# Editing a nanobody against a Saprospirales transposase

The target is a transposase from a Saprospirales bacterium.

Target sequence: MKFTITTFIALMLLLTSCNNSQKVQKTEFDILFAEVMKIHDDVMPETNNLYKLKKIAQENIAVLPDTSSMIKELMDIQLFSDKADDAMMDWMANFKIPESDHKSKITYLQNEKIAITDVRGLMLSTIYKGKSLIRKSDKYIKKNKLRDERKTNFVPAF

Starting nanobody, numbered sequentially rather than by an antibody scheme: QVQLVESGGGSVQAGGSLRLSCAASGTYSSILYLGWFRQAPGKEREGVAALITITGSTYYADSVKGRFTVSLDNAKNTVYLQMNSLKPEDTALYYCAAGAWWVRNPLNPNSYSYWGQGTQVTVSA

The two are predicted to dock like this:
């Protein structure tokens, strides 16, 4: 009777220990690093949309009347697309976890999470505003017949 | 070339409020950041508040968080600094600044290319 109770308690302790040792325990560092990298990885594919914005903006500028206020707006989107791409490149080039104590590494990652979130915001806001402006300028160009219709083998509009 | 003109400085008793304005003109459409900086006598210029123009994201020095608010009126190309619960330690020459490029620390003055002439804020005890 007594060994049965003792054996069961020891087995429960072994099972608990096995479960804890089999479980990957994430440190505060690992959690923050993963959060930072998730923001980067989720938004990185949007660089293709920045390239498309610049290209389509240039095409639309080329056919708009010189007096159109949309020319400046389209040029601004091209400029902000370059700034957004440069921001991501700069962030990646200078992302380096310091050789320091745990607290300093955590502070670094907290600051880098803010920084990469700002880069994401710049990229996504540029893309959102750029798509809206391209749709507006495409509608105007089509309504006023300022260019031949875009061909199916041409880079698609958004 | 961007021109920045600050206004709204003055003298106020501790606990009071002031609102600074900075009118931006010129080729400002390339501007990514608008920021407020201050310099007290015998001290280095320090970042107070900053804003990313296209996102509206804001940044504050720890010493002013909860007391100061930066905002942008795009229609007027004017950035504001609302300063509440002012302290004698807030006494400084306040500058508006503009930057064209993304920076890791928006409160770093070395990252800003265009500067106003400054407006004095004096907070008496």
């Amino acid at each position: 009777m007594k060994f049965t109770i003792t054996t069961f308690i020891a087995l429960m302790l072994l099972l608990t220990s096995c479960n804890n040792s089999q479980k990957v325990q994430k440190t505060e560092f690992d959690i923050l690093f993963a959060e930072v990298m998730k923001i980067h990885d989720d938004v990185m594919p949007e660089t293709n949309n920045l390239y498309k914005l610049k290209k389509i903006a240039q095409e639309n500028i080329a056919v708009l009347p010189d007096t159109s206020s949309m020319i400046k707006e389209l040029m601004d989107i091209q400029l902000f697309s370059d700034k957004a791409d440069d921001a991501m490149m700069d962030w990646m080039a200078n992302f380096k976890i310091p050789e320091s104590d745990h607290k300093s590494k955590i502070t670094y990652l907290q600051n880098e999470k803010i920084a990469i979130t700002d880069v994401r915001g710049l990229m996504l806001s540029t893309i959102y505003k750029g798509k809206s402006l391209i749709r507006k300028s495409d509608k105007y160009i089509k309504k006023n017949k300022l260019r031949d219709e875009r061909k199916t083998n041409f880079v698609p509009a958004f | 070339q961007v021109q920045l003109v600050e206004s709204g400085g003055g003298s106020v008793q501790a606990g009071g409020s002031l609102r600074l304005s900075c009118a931006a003109s010129g080729t400002y459409s390339s501007i990514l950041y608008l920021g407020w900086f201050r310099q007290a006598p015998g001290k280095e210029r320090e970042g107070v508040a900053a804003l990313i123009t296209i996102t509206g994201s804001t940044y504050y020095a720890d010493s002013v968080k909860g007391r100061f608010t930066v905002s942008l009126d795009n229609a007027k190309n004017t950035v504001y600094l609302q300063m509440n619960s002012l302290k004698p330690e807030d006494t400084a020459l306040y500058y508006c600044a503009a930057g064209a490029w993304w920076v890791r620390n928006p409160l770093n003055p070395n990252s800003y290319s265009y500067w106003g002439q400054g407006t004095q804020v004096t907070v008496s005890a």

Every structure and binding outcome here is a computed prediction, and none comes from an assay.

## The CDR2 and CDR1 loops

The starting nanobody is our first template, the design to beat. Its Ile52 rests against target Asp118, and its Thr55 against target Gly121. Could I52N with T55S weaken the interaction?

Unlikely; the pair is predicted to strengthen it, and this candidate becomes the template. Binder Asn52 hydrogen-bonds to target Asp118, as binder Tyr33 and Trp102 now do, while Ser55 keeps the threonine's contact. An amide probably suits a carboxylate better than a hydrocarbon does, though neither edit is tested alone.

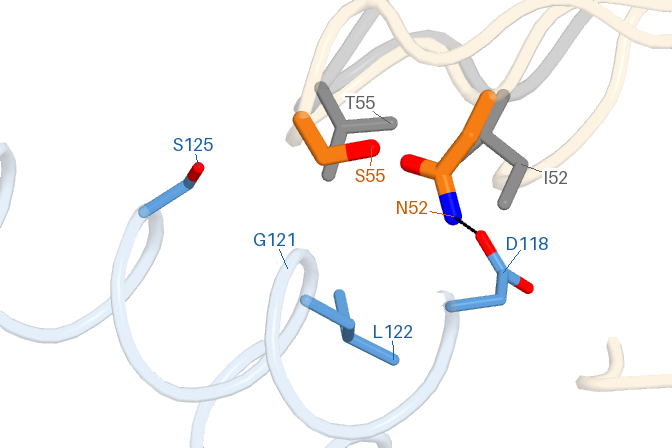
I52N and T55S near target Asp118 and Gly121, with old side chains gray, new ones orange and target residues blue. Each close-up shows one of several predicted models, with close polar atoms joined by dashes; the description keeps to bonds found in a majority of the models.

Binder Leu32 lies against target Phe80 and Leu122. May I ask whether L32R is bad news for binding?

Yes, the prediction is far worse, and the template stays. No reliable binding arrangement emerges, so there are no new contacts to read. A long, charged side chain probably fits this hydrophobic patch poorly.

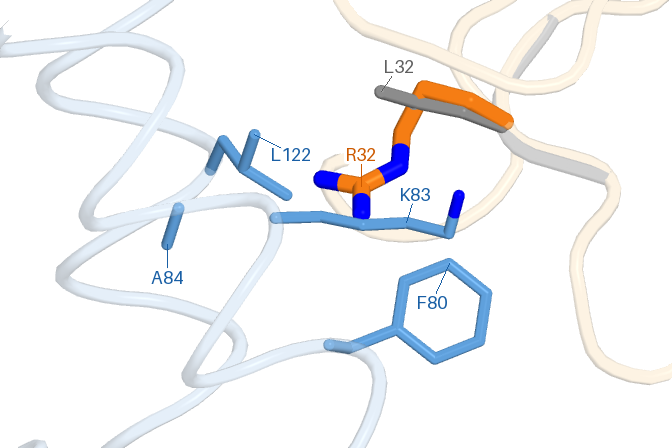
L32R laid onto the earlier design's pose, near target Phe80, Lys83 and Leu122.

Binder Ser30 only grazes target Leu79, Phe80 and Lys83. Is the S30E candidate worth pursuing?

Yes, it is predicted to bind better and becomes the template. Glu30 itself makes no lasting contact, but the backbone of binder Ser29 gains a hydrogen bond to target Lys83, and binder Ile54 moves its backbone bond from target Lys129 to Ser125. A negative charge near target Lys83 may help, although no salt bridge appears.

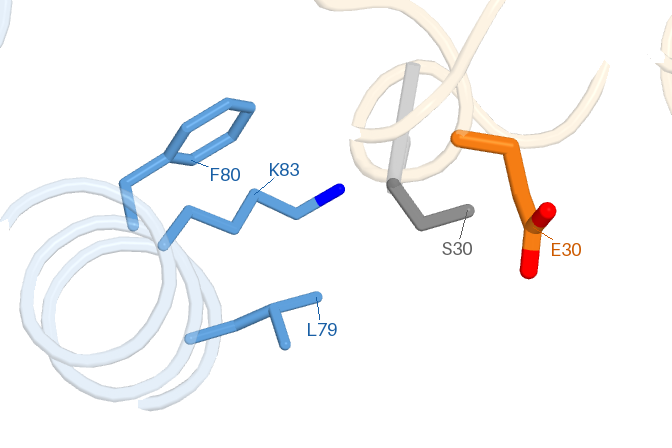
S30E beside target Leu79, Phe80 and Lys83.

Binder Ser29 now bonds through its backbone to target Lys83. Should S29F be avoided?

Yes, predicted binding drops, so serine stays. The new ring meets target Asp76 and Phe80, but the backbone bond disappears and binder Ile54 loses its own contact with target Phe80. The ring may be competing for a surface that the binder already uses.

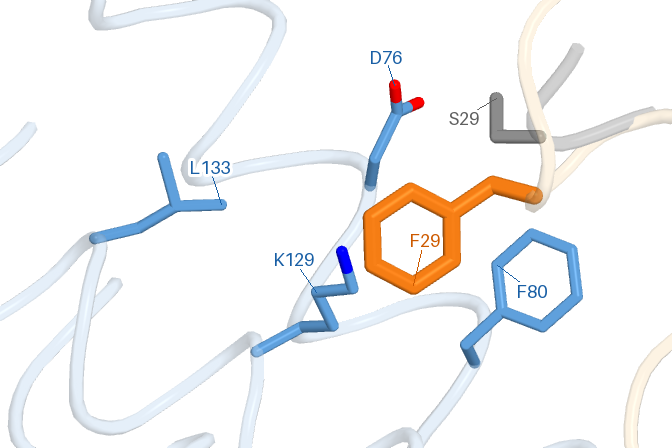
S29F near target Asp76 and Phe80, with the old binder laid onto the new pose.

Binder Ile54 touches target Phe80 and Leu122, and its backbone bonds to target Ser125. Would you agree or disagree that I54H should make a better binder than the template?

Disagree; it is predicted to bind worse and is set aside. His54 keeps the same partners, so its contacts do not explain the drop. A more polar ring may simply suit these greasy neighbours less well.

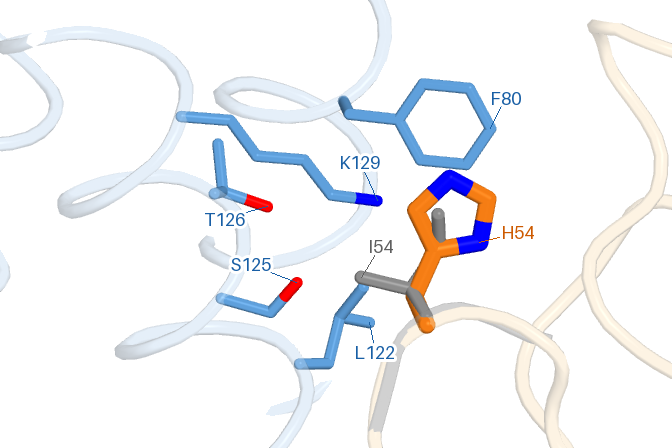
I54H among target Phe80, Leu122 and Ser125.

## CDR3 together with the other loops

Binder Trp102 sits against target Ala87, Asp90, Trp91 and Val119 and bonds to Asp118. Binder Arg104 lies along target Trp91, Asn94 and Glu112, with a hydrogen bond to the Trp91 backbone and a salt bridge to Glu112. Is W102H with R104Y good or bad for binding?

Bad, by a large predicted margin, and both edits are dropped. The candidate has no convincing placement on the target. Histidine offers less surface than tryptophan, and tyrosine cannot form the salt bridge, so either change could be responsible.

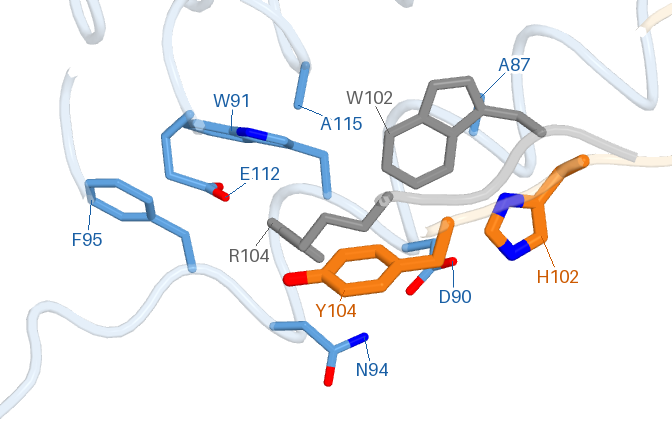
W102H and R104Y laid onto the earlier design's pose, near target Ala87, Trp91 and Glu112.

In this template, binder Leu32 touches target Leu122, while binder Arg104 spans target Trp91, Asn94 and Glu112. Could L32M with R104N weaken the interaction?

Yes, it is expected to weaken it greatly, so the template stands. The modelled complex is too uncertain to inspect. Asparagine is neutral and probably too short to replace arginine, but its effect cannot be separated from that of methionine.

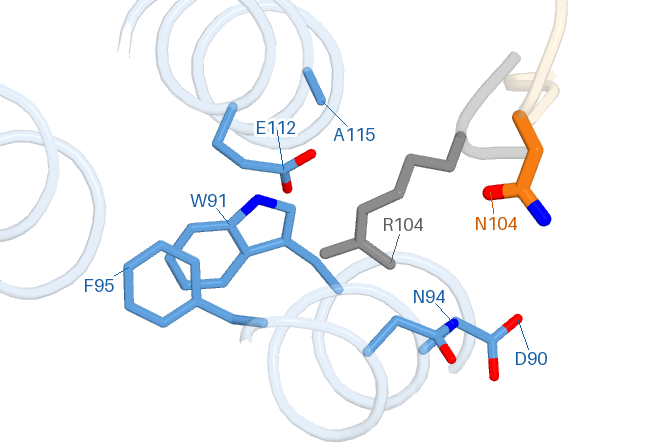
R104N near target Trp91, Asn94 and Glu112.

Binder Ser57 touches and hydrogen-bonds to target Asp118, and binder Trp102 covers target Ala87, Asp90, Trp91 and Val119. If you don't mind my asking, is S57N with W102G bad news?

Yes, computed binding is far worse, and neither edit is kept. The nanobody finds no dependable position. Removing the whole indole ring plausibly leaves a gap, though the larger Asn57 could also crowd its neighbours.

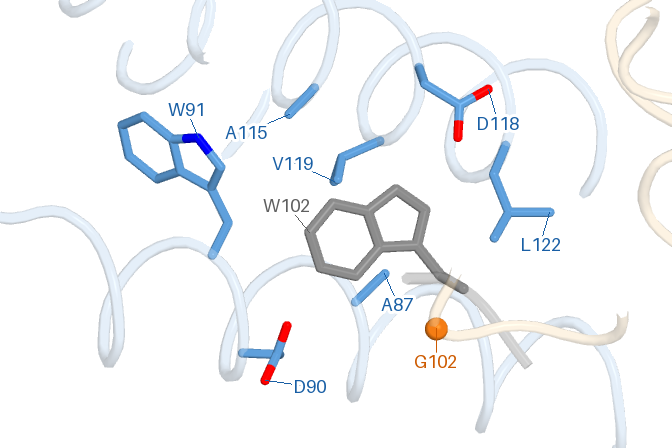
W102G beside target Ala87, Asp90, Trp91 and Val119.

## Around target Leu122 and Asp118

Binder Leu32 leans on target Leu122. Is the L32T candidate worth pursuing?

No, it is predicted to bind far worse, and leucine stays. Thr32 makes no stable contact, the nanobody shifts, and binder Ile54 loses its contact with target Phe80 and its bond to Ser125. Threonine is probably too short and polar for this spot.

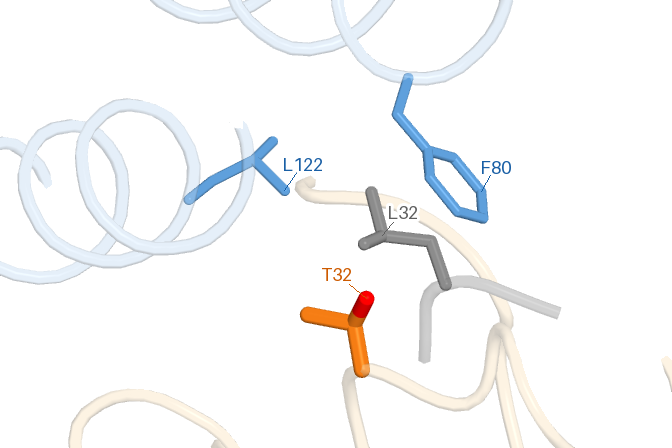
L32T near target Phe80 and Leu122.

Binder Tyr59 rests on target Ile114 and Asp118 and hydrogen-bonds to the latter. Should Y59N be avoided?

Yes, modelled binding drops, and the template is unchanged. Asn59 merely brushes target Ile114 and no longer reaches Asp118. Asparagine can donate hydrogen bonds, but here it seems to lack the length and broad face of tyrosine.

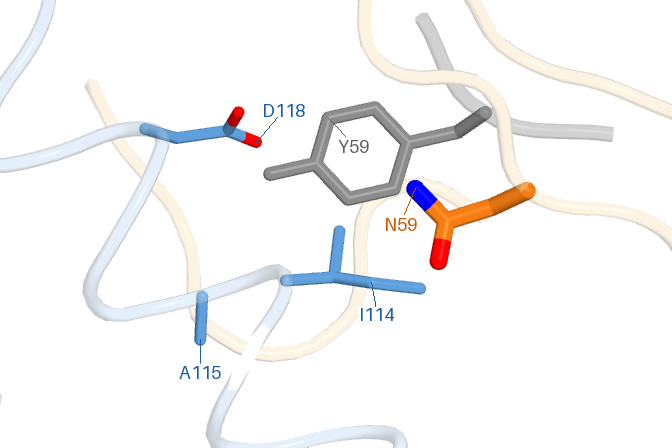
Y59N beside target Ile114 and Asp118.

Binder Tyr33 also hydrogen-bonds to target Asp118. Do you agree or disagree with the claim that Y33P should outdo the template?

Disagree; its predicted binding is far worse, so it is discarded. Pro33 has no lasting contact, the binder moves, and its Asn52 also loses its bond to target Asp118. Proline removes the hydroxyl and restricts the backbone, and both effects may matter.

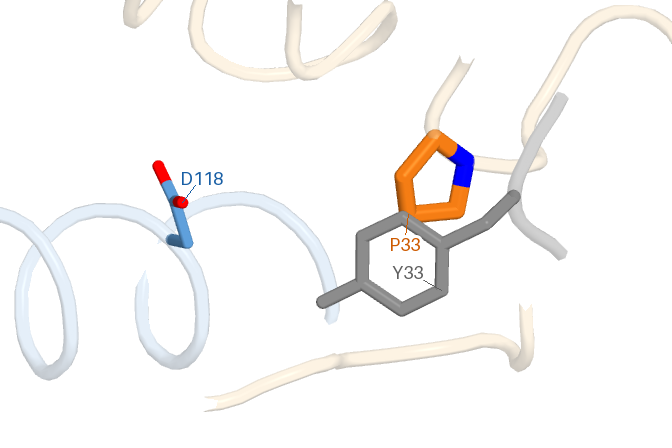
Y33P with target Asp118.

Consider binder Leu32 again, with its partner, target Leu122. Is L32I good or bad for binding?

Bad, according to the prediction, so leucine remains. Ile32 touches target Lys83 instead of Leu122. The two side chains are equal in size and similarly greasy, which suggests that shape matters: isoleucine branches closer to the backbone.

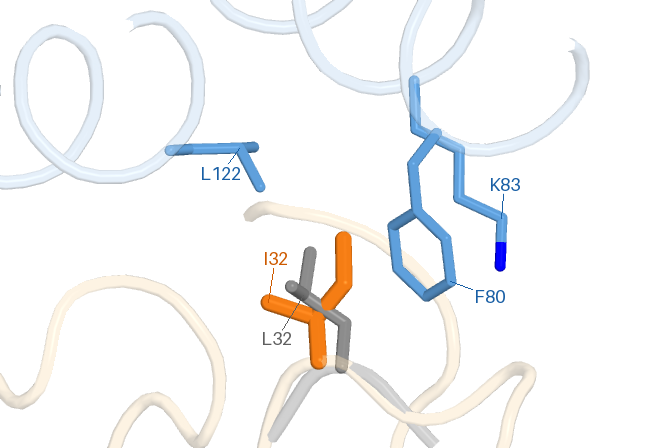
L32I among target Phe80, Lys83 and Leu122.

Binder Asn52 sits against target Asp118 and hydrogen-bonds to it. Could N52L weaken the interaction?

Yes, it is predicted to weaken it, and asparagine is retained. Leu52 only skims target Asp118 and Leu122, and binder Tyr33 and Ser55 lose their bonds to that aspartate too. This single edit supports the idea that a polar residue at 52 helps organize the surrounding hydrogen bonds.

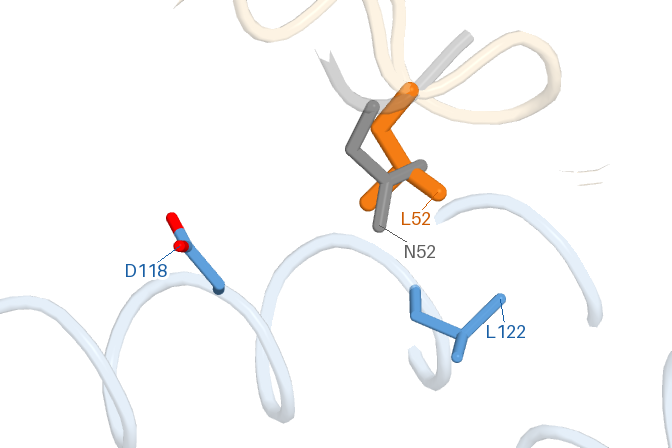
N52L near target Asp118 and Leu122.

## Along CDR3 and across the binding face

Binder Trp101 lies over target Lys83 and Asp86. May I ask whether W101G is bad news for binding?

No, it is neither good nor bad: predicted binding is about the same, and the template keeps tryptophan. Gly101 has no persistent contact, while binder Ser29 trades its bond to target Lys83 for one to Lys72. The ring may add little against these charged residues, or adjustments elsewhere may compensate.

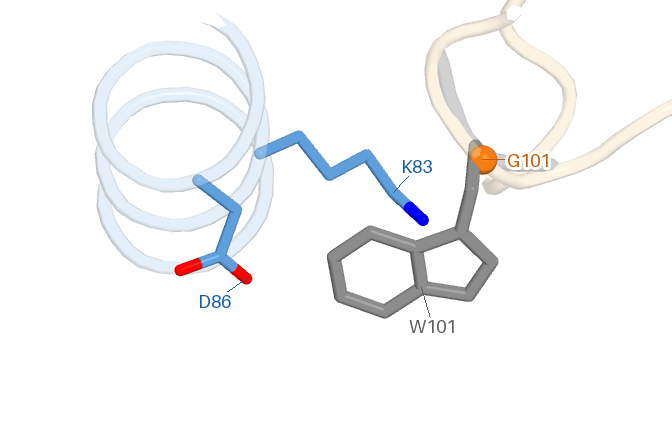
W101G beside target Lys83 and Asp86.

Binder Leu32 meets target Leu122, and binder Tyr59 meets target Ile114 and Asp118. Is a candidate combining L32V and Y59N worth pursuing?

No, it is expected to bind far worse and goes no further. Val32 has no settled contact, and Asn59 hardly reaches target Ile114. Since Y59N alone gives a smaller predicted loss, shortening Leu32 probably adds to the damage.

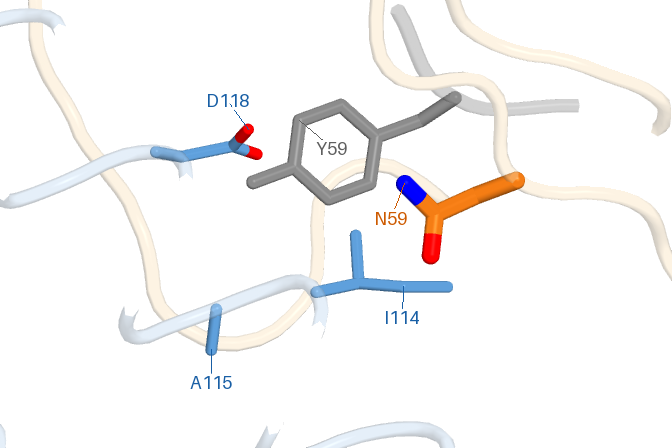
Y59N, one edit of the pair, near target Ile114 and Asp118.

Binder Arg104 contacts target Trp91 and Asn94 and forms its salt bridge with target Glu112. Should R104K be avoided?

Yes, computed binding falls steeply, so arginine stays. Lys104 keeps the positive charge yet holds no steady contact. Charge alone seems insufficient here; arginine's longer reach and flat guanidinium group may let it engage a backbone and a carboxylate at once.

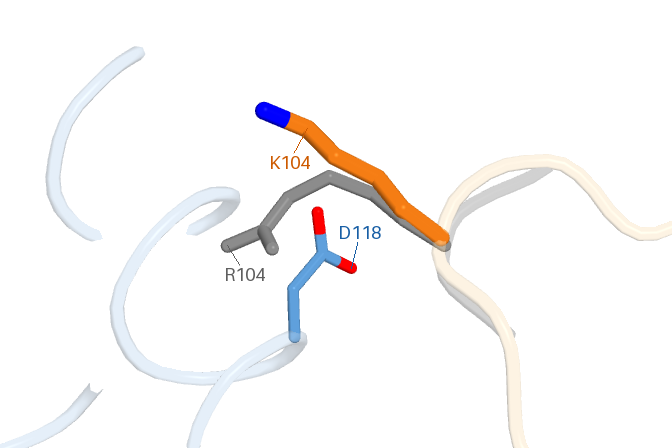
R104K with target Asp118, the old binder laid onto the new pose.

Binder Gly99 makes no consistent contact with the target. Is G99R good or bad for binding?

Good; predicted binding improves, and this candidate becomes the template. Arg99 makes no consistent contact either, and binder Trp102 loses its hydrogen bond to target Asp118, so the contacts do not explain the gain. Replacing a flexible glycine might steady CDR3, but that is conjecture.

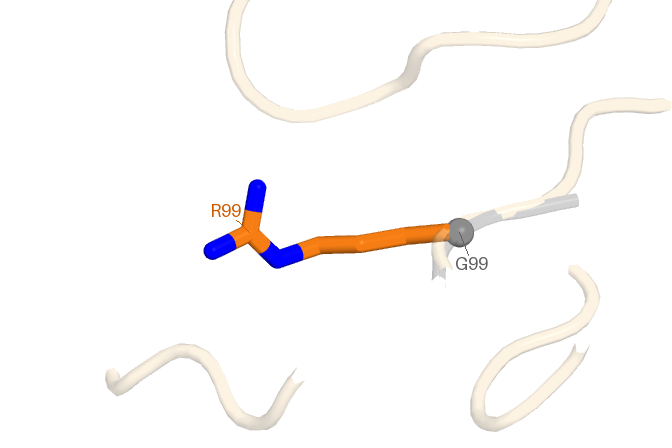
G99R, with no target residue close enough to be drawn.

## The whole interface

The best design overall carries S30E, I52N, T55S and G99R. It is predicted to bind far better than the starting nanobody, and its interface is modelled with confidence.

Final sequence: QVQLVESGGGSVQAGGSLRLSCAASGTYSEILYLGWFRQAPGKEREGVAALNTISGSTYYADSVKGRFTVSLDNAKNTVYLQMNSLKPEDTALYYCAARAWWVRNPLNPNSYSYWGQGTQVTVSA

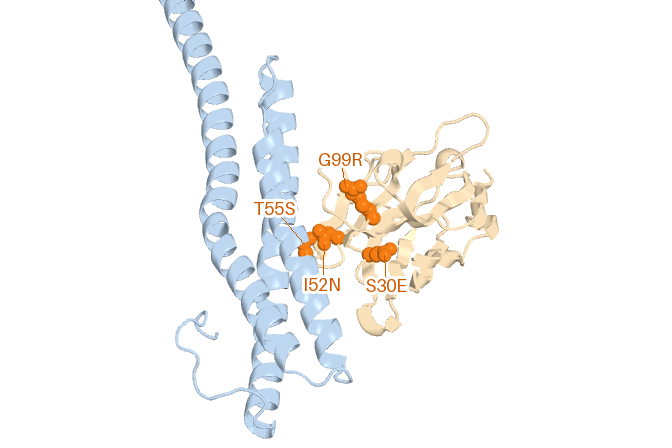
The final complex, with the target pale blue, the binder pale orange and side chains that differ from the start as orange spheres.

The predictions favor hydrogen-bond donors gathered around target Asp118, supplied by binder Tyr33, Asn52, Ser55, Ser57 and Tyr59. Beside them, target Phe80 and Leu122 call for well-fitted aliphatic side chains: leucine at binder position 32 beats every replacement tried, and isoleucine at 54 beats histidine.

In CDR3, they favor arginine at 104, facing target Trp91 and Glu112, and probably a large aromatic at 102, although that position is only changed in paired edits. Binder Trp101 appears dispensable, while Glu30 and Arg99 help without lasting contacts of their own.

The predictions argue against a bulky ring at binder position 29, charged or beta-branched residues at 32, proline at 33, a hydrophobic residue at 52, a short side chain at 59, and even the seemingly mild exchange of arginine for lysine at 104.